Substitutions in a minibinder against an HTH hxlR-type domain-containing protein

Target sequence: MVTKQLLNGLPEDADLRRADSLAREIFSDVANKWALLIIEALGERTLRFSEVRGEVEGISHKMLTQNLRMLERNGLVDRTVHPTVPPKVEYTLTEPGRALRATVDAICDWTQRHLGHIEGARERFDA

Starting binder, 83 residues: NKFIELYKSFLEALSKVKNAKEAVEVYKKHMKILKKLEEEDIKEAKKNGENLKEVKESLKDFEAVFEGDFWAVYKKLKKLENQ

Co-folded model of the target and the binder:
């Protein structure tokens, strides 16, 4: 069955290019210690700012603020401001955020399974 | 609710700033108003026998929202100014 994706300029081709570019940006943004730890701390939970900070040992107020905004900008975290008095602010992983968490866990599992091979290769290279 | 109205005003003002200096001025102005609202809210909470620890925690969490939005705009504007 011949697909319609072979024609130049089709919307599907543009979507694939946007997805590839976006994936590189997202990986660049979240490939830092704090972002990954925040994702793990949130997990399946809904947490307040102070609760996330308590879960991520050593993170500063500024680093948490910046990383939560970056994760929100990337659609990985939802920030909810409840209109109570005072407002209650909560954070949770989105469906894409939970999927990314699963992907990160899979990478960790892959690394663990091949740890000896990878460490050996790195040691031989650096020797 | 006065807190939500203030936040909406903050976001609107931030969307109109043209440089990092204006973003700082908007942030300072709105944080002064927020602090006043917080003081009034804490006084009311004491009067009503509310959980002060919970009220203060919620207020700190809300301040972090302003701070995060400010830094996002400020960093963007400083990069443009340094080009």
């Amino acid at each position: 069955m011949v697909t319609k994706q072979l024609l130049n300029g089709l919307p599907e081709d543009a979507d694939l290019r946007r997805a590839d570019s976006l994936a590189r940006e997202i990986f660049s943004d979240v490939a830092n210690k704090w972002a990954l730890l925040i994702i793990e701390a949130l997990g399946e939970r809904t947490l307040r700012f102070s609760e996330v900070r308590g879960e991520v040992e050593g993170i500063s107020h500024k680093m948490l603020t910046q990383n939560l905004r970056m994760l929100e900008r990337n659609g990985l975290v939802d920030r909810t401001v409840h209109p109570t008095v005072p407002p209650k602010v909560e954070y949770t992983l989105t469906e894409p955020g939970r999927a990314l968490r699963a992907t990160v866990d899979a990478i960790c599992d892959w690394t663990q399974r091949h740890l000896g091979h990878i460490e050996g290769a790195r040691e031989r290279f650096d020797a | 609710n006065k807190f939500i109205e203030l936040y909406k005003s903050f976001l609107e003002a931030l969307s109109k700033v043209k440089n990092a200096k204006e973003a700082v001025e908007v942030y300072k102005k709105h944080m002064k108003i927020l602090k006043k609202l917080e003081e009034e809210d804490i006084k009311e909470a004491k009067k009503n026998g509310e959980n002060l620890k919970e009220v203060k925690e919620s207020l700190k969490d809300f301040e972090a929202v302003f701070e995060g939005d400010f830094w996002a705009v400020y960093k963007k504007l400083k990069k443009l100014e340094n080009q």

The site on this HTH hxlR-type target includes a proline-rich loop (P83 to P87), neighboring strands (R79, V81, V89), the loop residue R48, and helical positions such as F49, S50, H61 and R69. The binder meets it mainly through helix 3, with help from its N-terminus and helix 1.

All structures and binding effects here are predicted by computation, not measured in a laboratory. Each mutant is made from the best design so far, called the template, and compared with it. Substitutions are always in the binder, and target residues are marked as such.

1. Q: I33->K changes a helix 2 residue that has no lasting contact with the target. In predicted binding, is this an improvement or a regression over the starting template? A: Neither; it performs on par. The lysine also stays off the target, which probably explains why the added charge matters little. The template is unchanged.

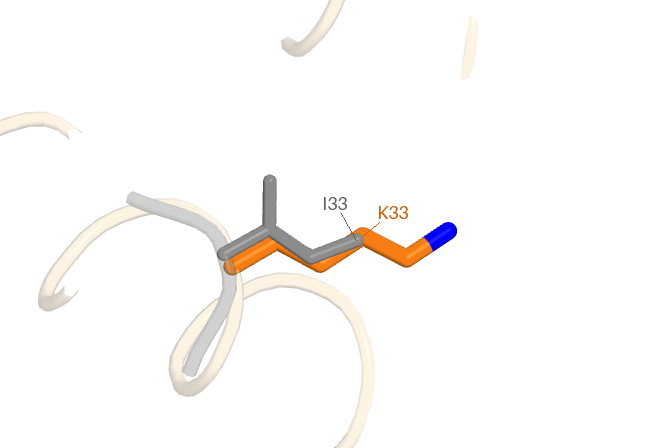
The I33->K substitution, old side chain gray and new one orange; target residues, blue in close-ups, are too distant to appear here. In every panel, a dashed line is a polar contact in that particular model; the text follows the consensus of the predictions, so the two can differ.

2. Q: E54->W replaces a salt-bridge partner of target R48, and F62->D replaces a ring resting against target V81, P87 and V89. Is the mutant predicted to hold onto the target as well as before? A: No, it holds on far less well, and no reliable bound arrangement emerges. Losing a charge pair while putting an acid against a nonpolar patch is a plausible cause, though the effects cannot be separated.

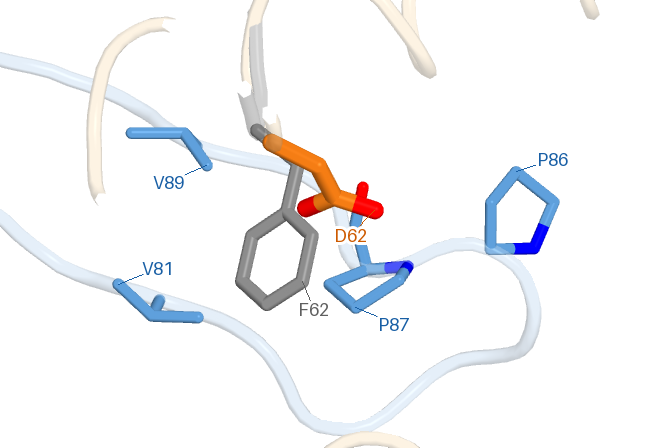
F62->D beside target V81, P86, P87 and V89, with the mutant laid onto the template's pose.

3. Q: E54->D shortens the acid paired with target R48. E67->H replaces a residue that hydrogen-bonds to target H61 and touches target T65. Does the modelled mutant hold on more tightly? A: Seemingly not; its grip stays similar. D54 keeps the salt bridge, while H67 loses the hydrogen bond and lies against target K62 and T65. Either acid appears to serve at position 54. Neither substitution is kept.

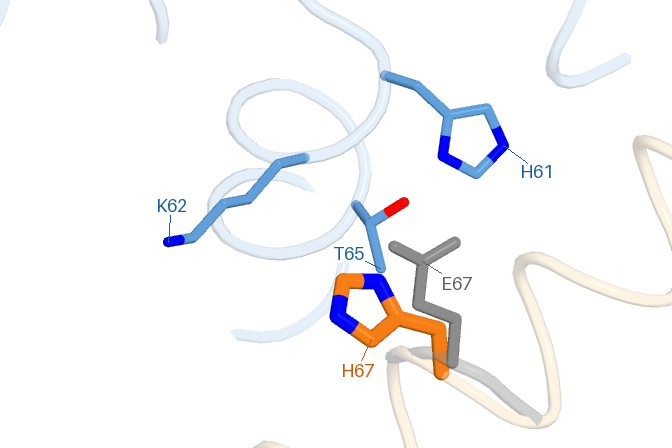
E67->H with target H61, K62 and T65.

4. Q: E38->S, K60->H and A72->M change residues without steady target contacts. D61->E lengthens an acid that pairs with target R48, touches target F49 and hydrogen-bonds to the backbone of target S50. Is this mutant predicted to bind more tightly than the template? A: Yes, it binds more tightly. E61 keeps those contacts, packs against target R48 and gains a further hydrogen bond to target S50. H60 touches and hydrogen-bonds to target H61, M72 lies against target R69 and R73, and S38 stays clear. The longer reach of glutamate and methionine may help, but no substitution can be credited alone. All four enter the template.

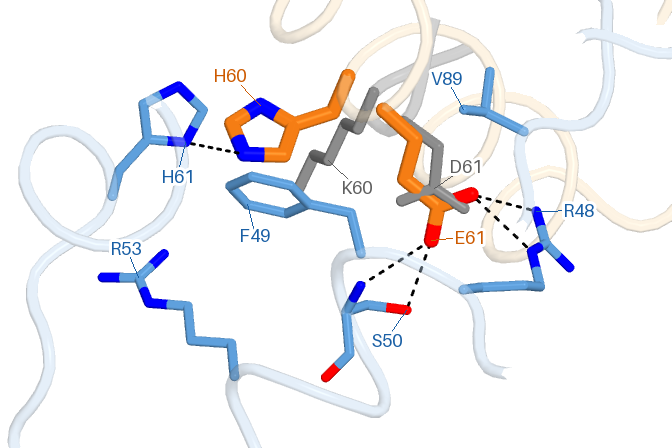
D61->E and K60->H with target R48, F49, S50 and H61.

5. Q: N1->H alters the residue that hydrogen-bonds to the backbone of target P83 and T84, and E54->K reverses the charge facing target R48. Is the mutant expected to bind more tightly than the template does? A: No, less tightly. H1 keeps the backbone bonds, but K54 loses the salt bridge, and binder F3 and I4 lose some packing on the target's proline-rich loop. Repulsion between lysine and arginine may contribute, although the histidine could share the blame.

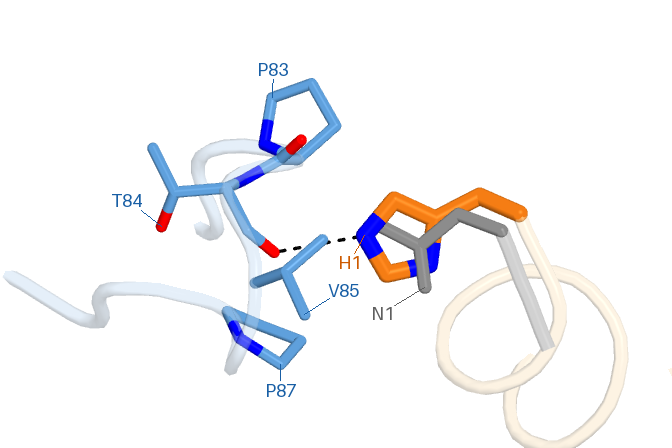
N1->H with target P83, T84, V85 and P87.

6. Q: Y7->M and E67->V replace hydrogen-bond partners of target R79 and H61, respectively. E54->M and D69->F replace acids, the first paired with target R48, the second with target R69 and R79. In predicted binding, is this an improvement or a regression? A: A large regression, with no dependable model of the complex. These nonpolar side chains cannot balance the target's arginines, so the combined loss of polar partners is the likely cause.

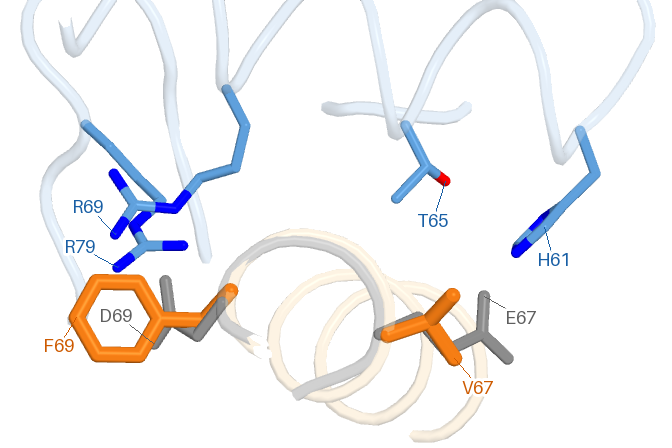
E67->V and D69->F near target H61, T65, R69 and R79, with the mutant laid onto the template's pose.

7. Q: I4->R changes a residue packed against target P83 and P87, and L59->F changes one against target P86. Does the modelled mutant still hold on as well as before? A: No, it holds on far less well. R4 touches only target P83, while F59 reaches target P86 and P87. Binder N1 and E57 lose hydrogen bonds to target T84 and S50, respectively, and binder F3 leaves target P86. The larger side chains may unsettle the close fit around the loop.

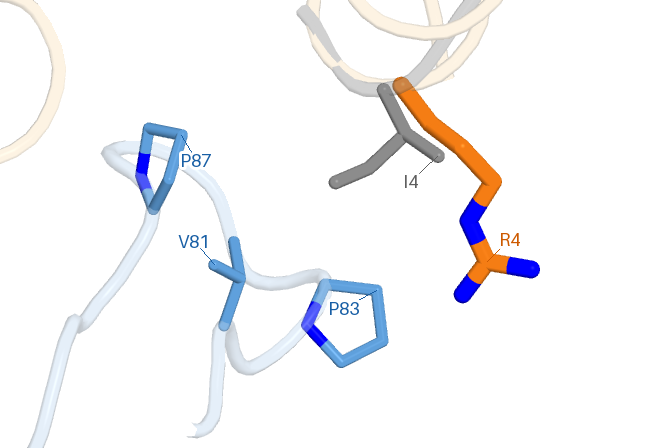
I4->R with target V81, P83 and P87.

8. Q: E54->D, V55->L and A64->E alter residues contacting target R48, P86 and F49, respectively, while V65->D alters one lying against target R79 and V89. Is the mutant predicted to hold on more tightly? A: Seemingly not; its grip loosens greatly, and its placement becomes uncertain. Since D54 is tolerated in mutant 3, suspicion falls mainly on the acids at 64 and 65, which would be costly to bury where small nonpolar groups sit.

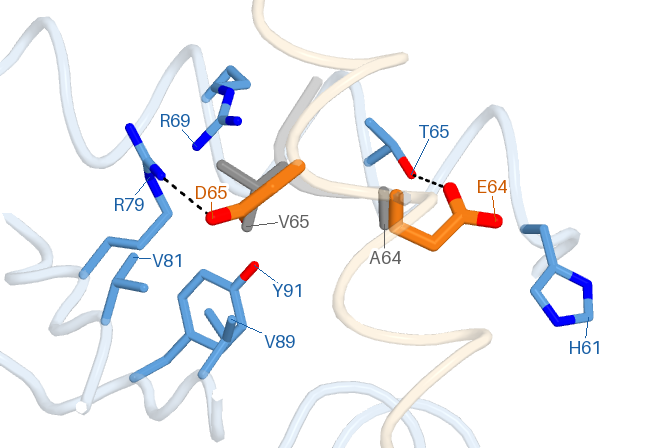
V65->D and A64->E with target residues including R69, R79, V81 and V89.

9. Q: S58->F replaces a serine that hydrogen-bonds to target R48 and touches target P86. W71->N replaces a ring that, in this template, rests on target Q66. Is the mutant computed to bind more tightly? A: No; binding is far weaker, and no convincing complex forms in the model. Phenylalanine cannot supply serine's hydrogen bond and may be too large for its space, though this pair does not isolate it.

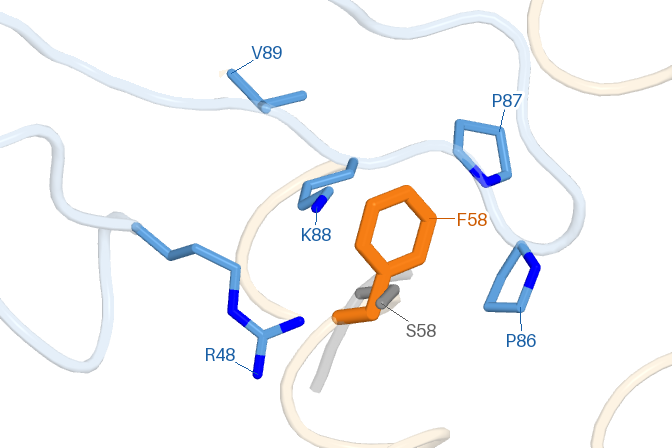
S58->F with target R48, P86, P87, K88 and V89.

10. Q: E54->D and E61->D shorten acids paired with target R48, the latter also contacting target F49 and S50. G68->E adds a side chain where glycine grazes target T65 and R69, and D69->W replaces the partner of target R69 and R79. Is the mutant predicted to bind more tightly than the template does? A: No, far less tightly, with no trustworthy pose. D54 and D61 both occur in earlier designs that dock, so crowding at 68 or lost salt bridges at 69 are likelier causes.

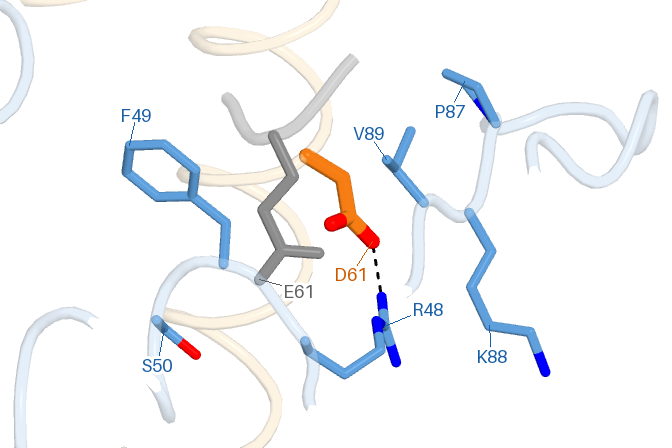
E61->D with target residues including R48, F49 and S50.

11. Q: H60->Q replaces the histidine that touches and hydrogen-bonds to target H61. In computed binding, is this an improvement or a regression? A: Neither; it performs on par. Q60 has no persistent target contact, which suggests that the histidine's interaction is dispensable and that the gain in mutant 4 owes more to the other substitutions. The template keeps H60.

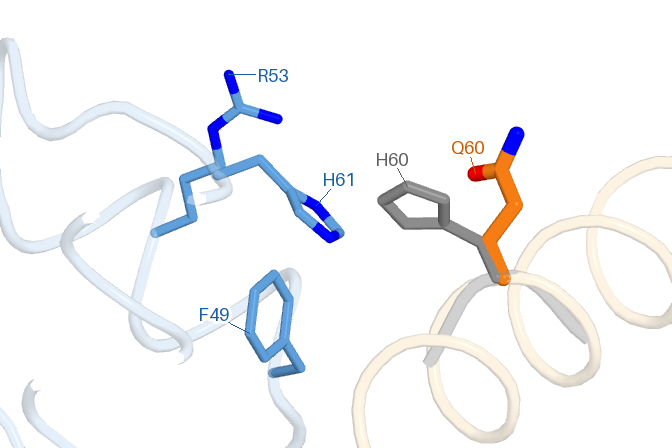
H60->Q with target F49, R53 and H61.

12. Q: V55->F enlarges a residue touching target P86, and W71->D replaces the ring on target Q66. Is the mutant expected to hold on as well as before? A: Yes, just as well. F55 still meets target P86, while D71 only brushes target Q66. Position 55 apparently has room to spare, and tolerance for losing W71 points to S58->F as the main problem in mutant 9. Neither substitution is kept.

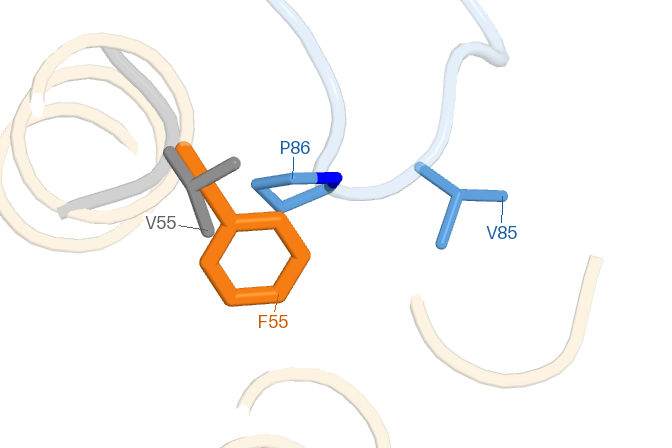
V55->F with target V85 and P86.

13. Q: L59->I moves the branch point of a side chain lying against target P86. Does the modelled mutant hold on more tightly? A: Seemingly not; its grip loosens. I59 still touches the proline, but binder E61 loses its hydrogen bond to the backbone of target S50. Branching closer to the main chain may shift how helix 3 sits, even though size and polarity hardly change.

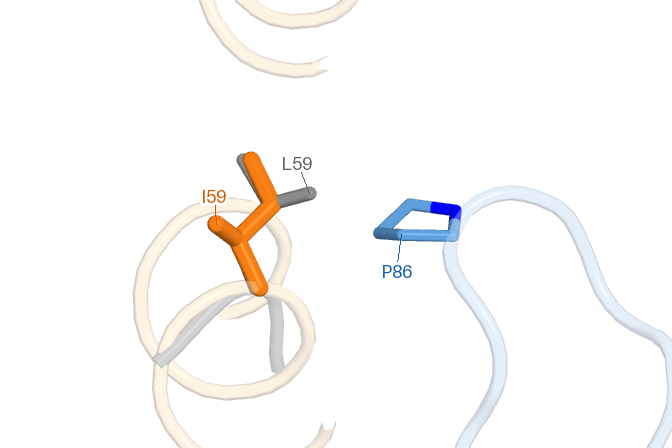
L59->I with target P86.

14. Q: E57->G removes a side chain that touches and hydrogen-bonds to target S50. Is this mutant predicted to bind more tightly than the template? A: No, binding is essentially unchanged. G57 makes no regular contact with the target, so the glutamate seems to bring little net benefit despite its hydrogen bond. The template stays as it is.

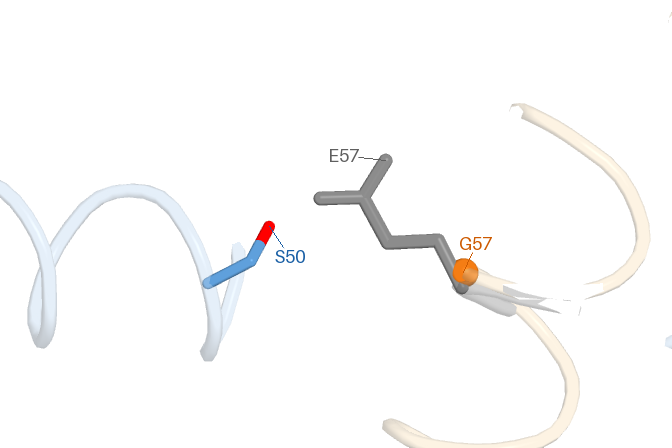
E57->G with target S50.

15. Q: E57->Q turns that same partner of target S50 from an acid into a neutral amide. Is the mutant predicted to bind more tightly than the template does? A: Yes, more tightly. Q57 makes the same contacts, so these alone do not explain the gain. Perhaps shedding a charge near binder E54 and E61 helps, a benefit that glycine would offset by losing contact and helix stability. Q57 enters the template.

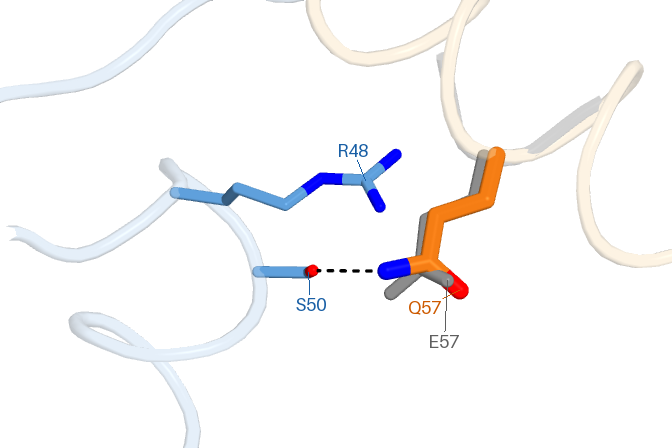
E57->Q with target R48 and S50.

16. Q: L11->K in helix 1 and E63->K in helix 3 change residues that have no sustained contact with the target. In predicted binding, is this an improvement or a regression? A: An improvement. Neither lysine engages the target, and binder W71 loses a contact with target K62, so the contacts offer no explanation. An indirect effect of charge or helix packing is possible. Both lysines enter the template.

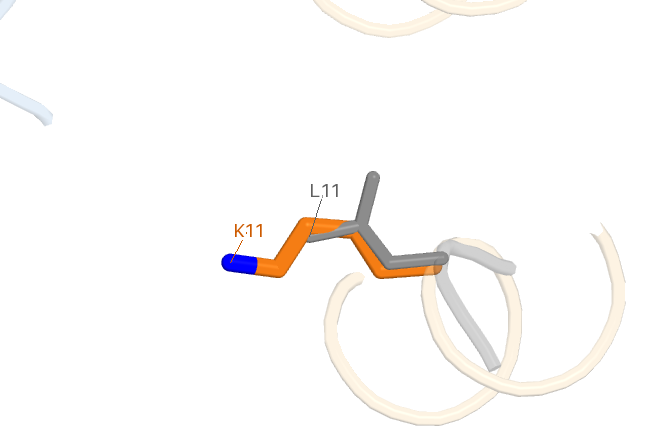
L11->K, with no target residue near enough to be drawn.

17. Q: E54->N replaces the acid paired with target R48, and D69->W the one paired with target R69 and R79. F62->W enlarges the ring on target V81 and P87, and V65->T puts a hydroxyl in the residue against target R79 and V89. Does the modelled mutant still hold on as well as before? A: No, it holds on far less well and cannot be placed reliably. Lost salt bridges and disturbed nonpolar packing could each contribute.

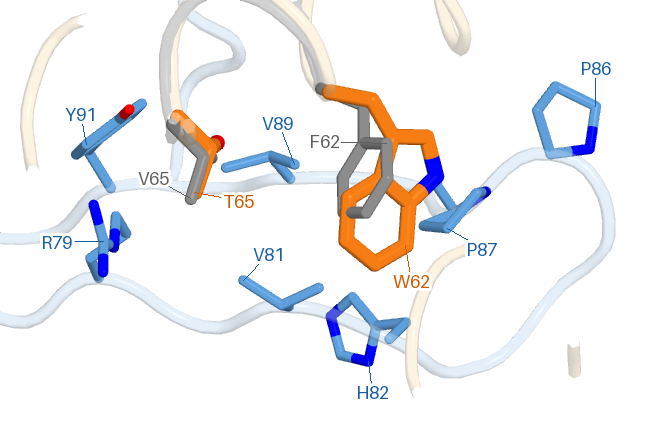
V65->T and F62->W near target R79, V81, P87 and V89, with the mutant laid onto the template's pose.

18. Q: K76->A trims a helix 3 lysine with no stable target contact. Is the mutant expected to hold on more tightly? A: Seemingly not; its grip stays similar. A76 also stays off the target, and alanine suits a helix, so probably little is disturbed. The template keeps K76.

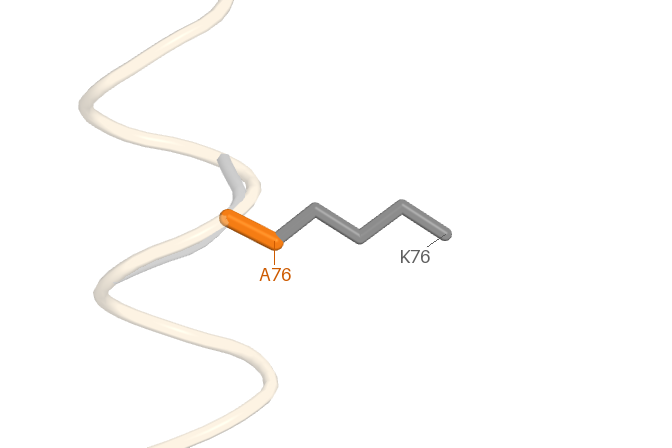
K76->A, with no target residue close enough to show.

19. Q: V65->W puts a large aromatic ring in place of the valine against target R79 and V89. Is this mutant predicted to bind more tightly than the template? A: No; binding is far weaker, and no credible bound pose remains. As a lone substitution, it shows that position 65 is sensitive in its own right. Tryptophan probably cannot fit between helix 3 and the target's strands.

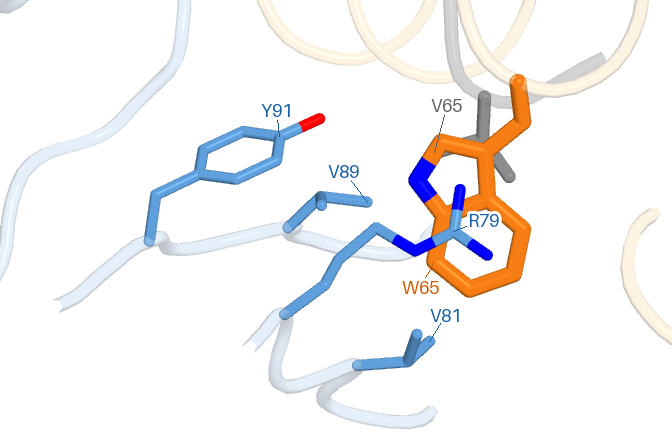
V65->W with target R79, V81, V89 and Y91.

The best design overall is mutant 16, which carries L11->K, E38->S, E57->Q, K60->H, D61->E, E63->K and A72->M. It is predicted to bind far better than the starting design, and its interface is modelled with confidence.

Final binder: NKFIELYKSFKEALSKVKNAKEAVEVYKKHMKILKKLSEEDIKEAKKNGENLKEVKQSLHEFKAVFEGDFWMVYKKLKKLENQ

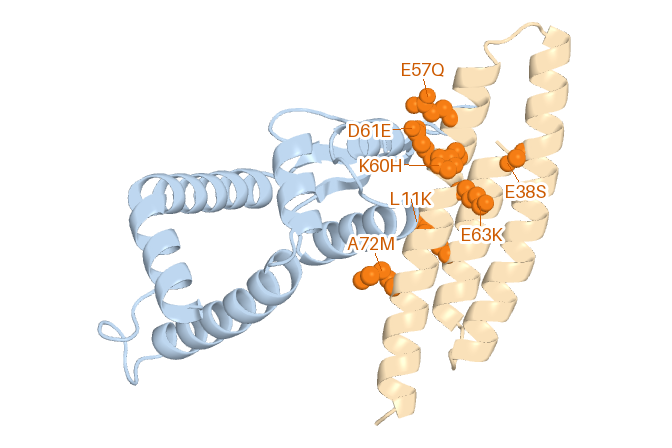
The whole final complex, target pale blue and binder pale orange, with side chains that differ from the start as orange spheres.

The predictions favor a binder that offers acids to this target's arginines. Binder positions 54 and 61 pair with target R48, and D69 pairs with target R69 and R79. Either acid seems acceptable at 54, while glutamate at 61 also engages target F49 and S50. M72 adds packing against target R69 and R73. The evidence for all these positions comes from combined substitutions. At 57, beside target S50, neutral glutamine is favored over glutamate or glycine.

The predictions also favor closely fitted nonpolar side chains along the target's proline-rich loop and strands: binder F3, I4, L59, F62 and a compact V65, with A64 against target F49. Small, polar S58 sits between target R48 and P86, while binder N1 and Y7 hydrogen-bond to the target's loop backbone and R79, respectively. Binder positions 33, 55, 60, 67, 71 and 76 tolerate at least some change.

The clearest things to avoid are tryptophan at 65 and isoleucine at 59, each of which weakens predicted binding on its own. The combined mutants also argue against bulk at 58, arginine at 4 together with phenylalanine at 59, acids at 62, 64 or 65, and loss of the negative charge at 54 or 69.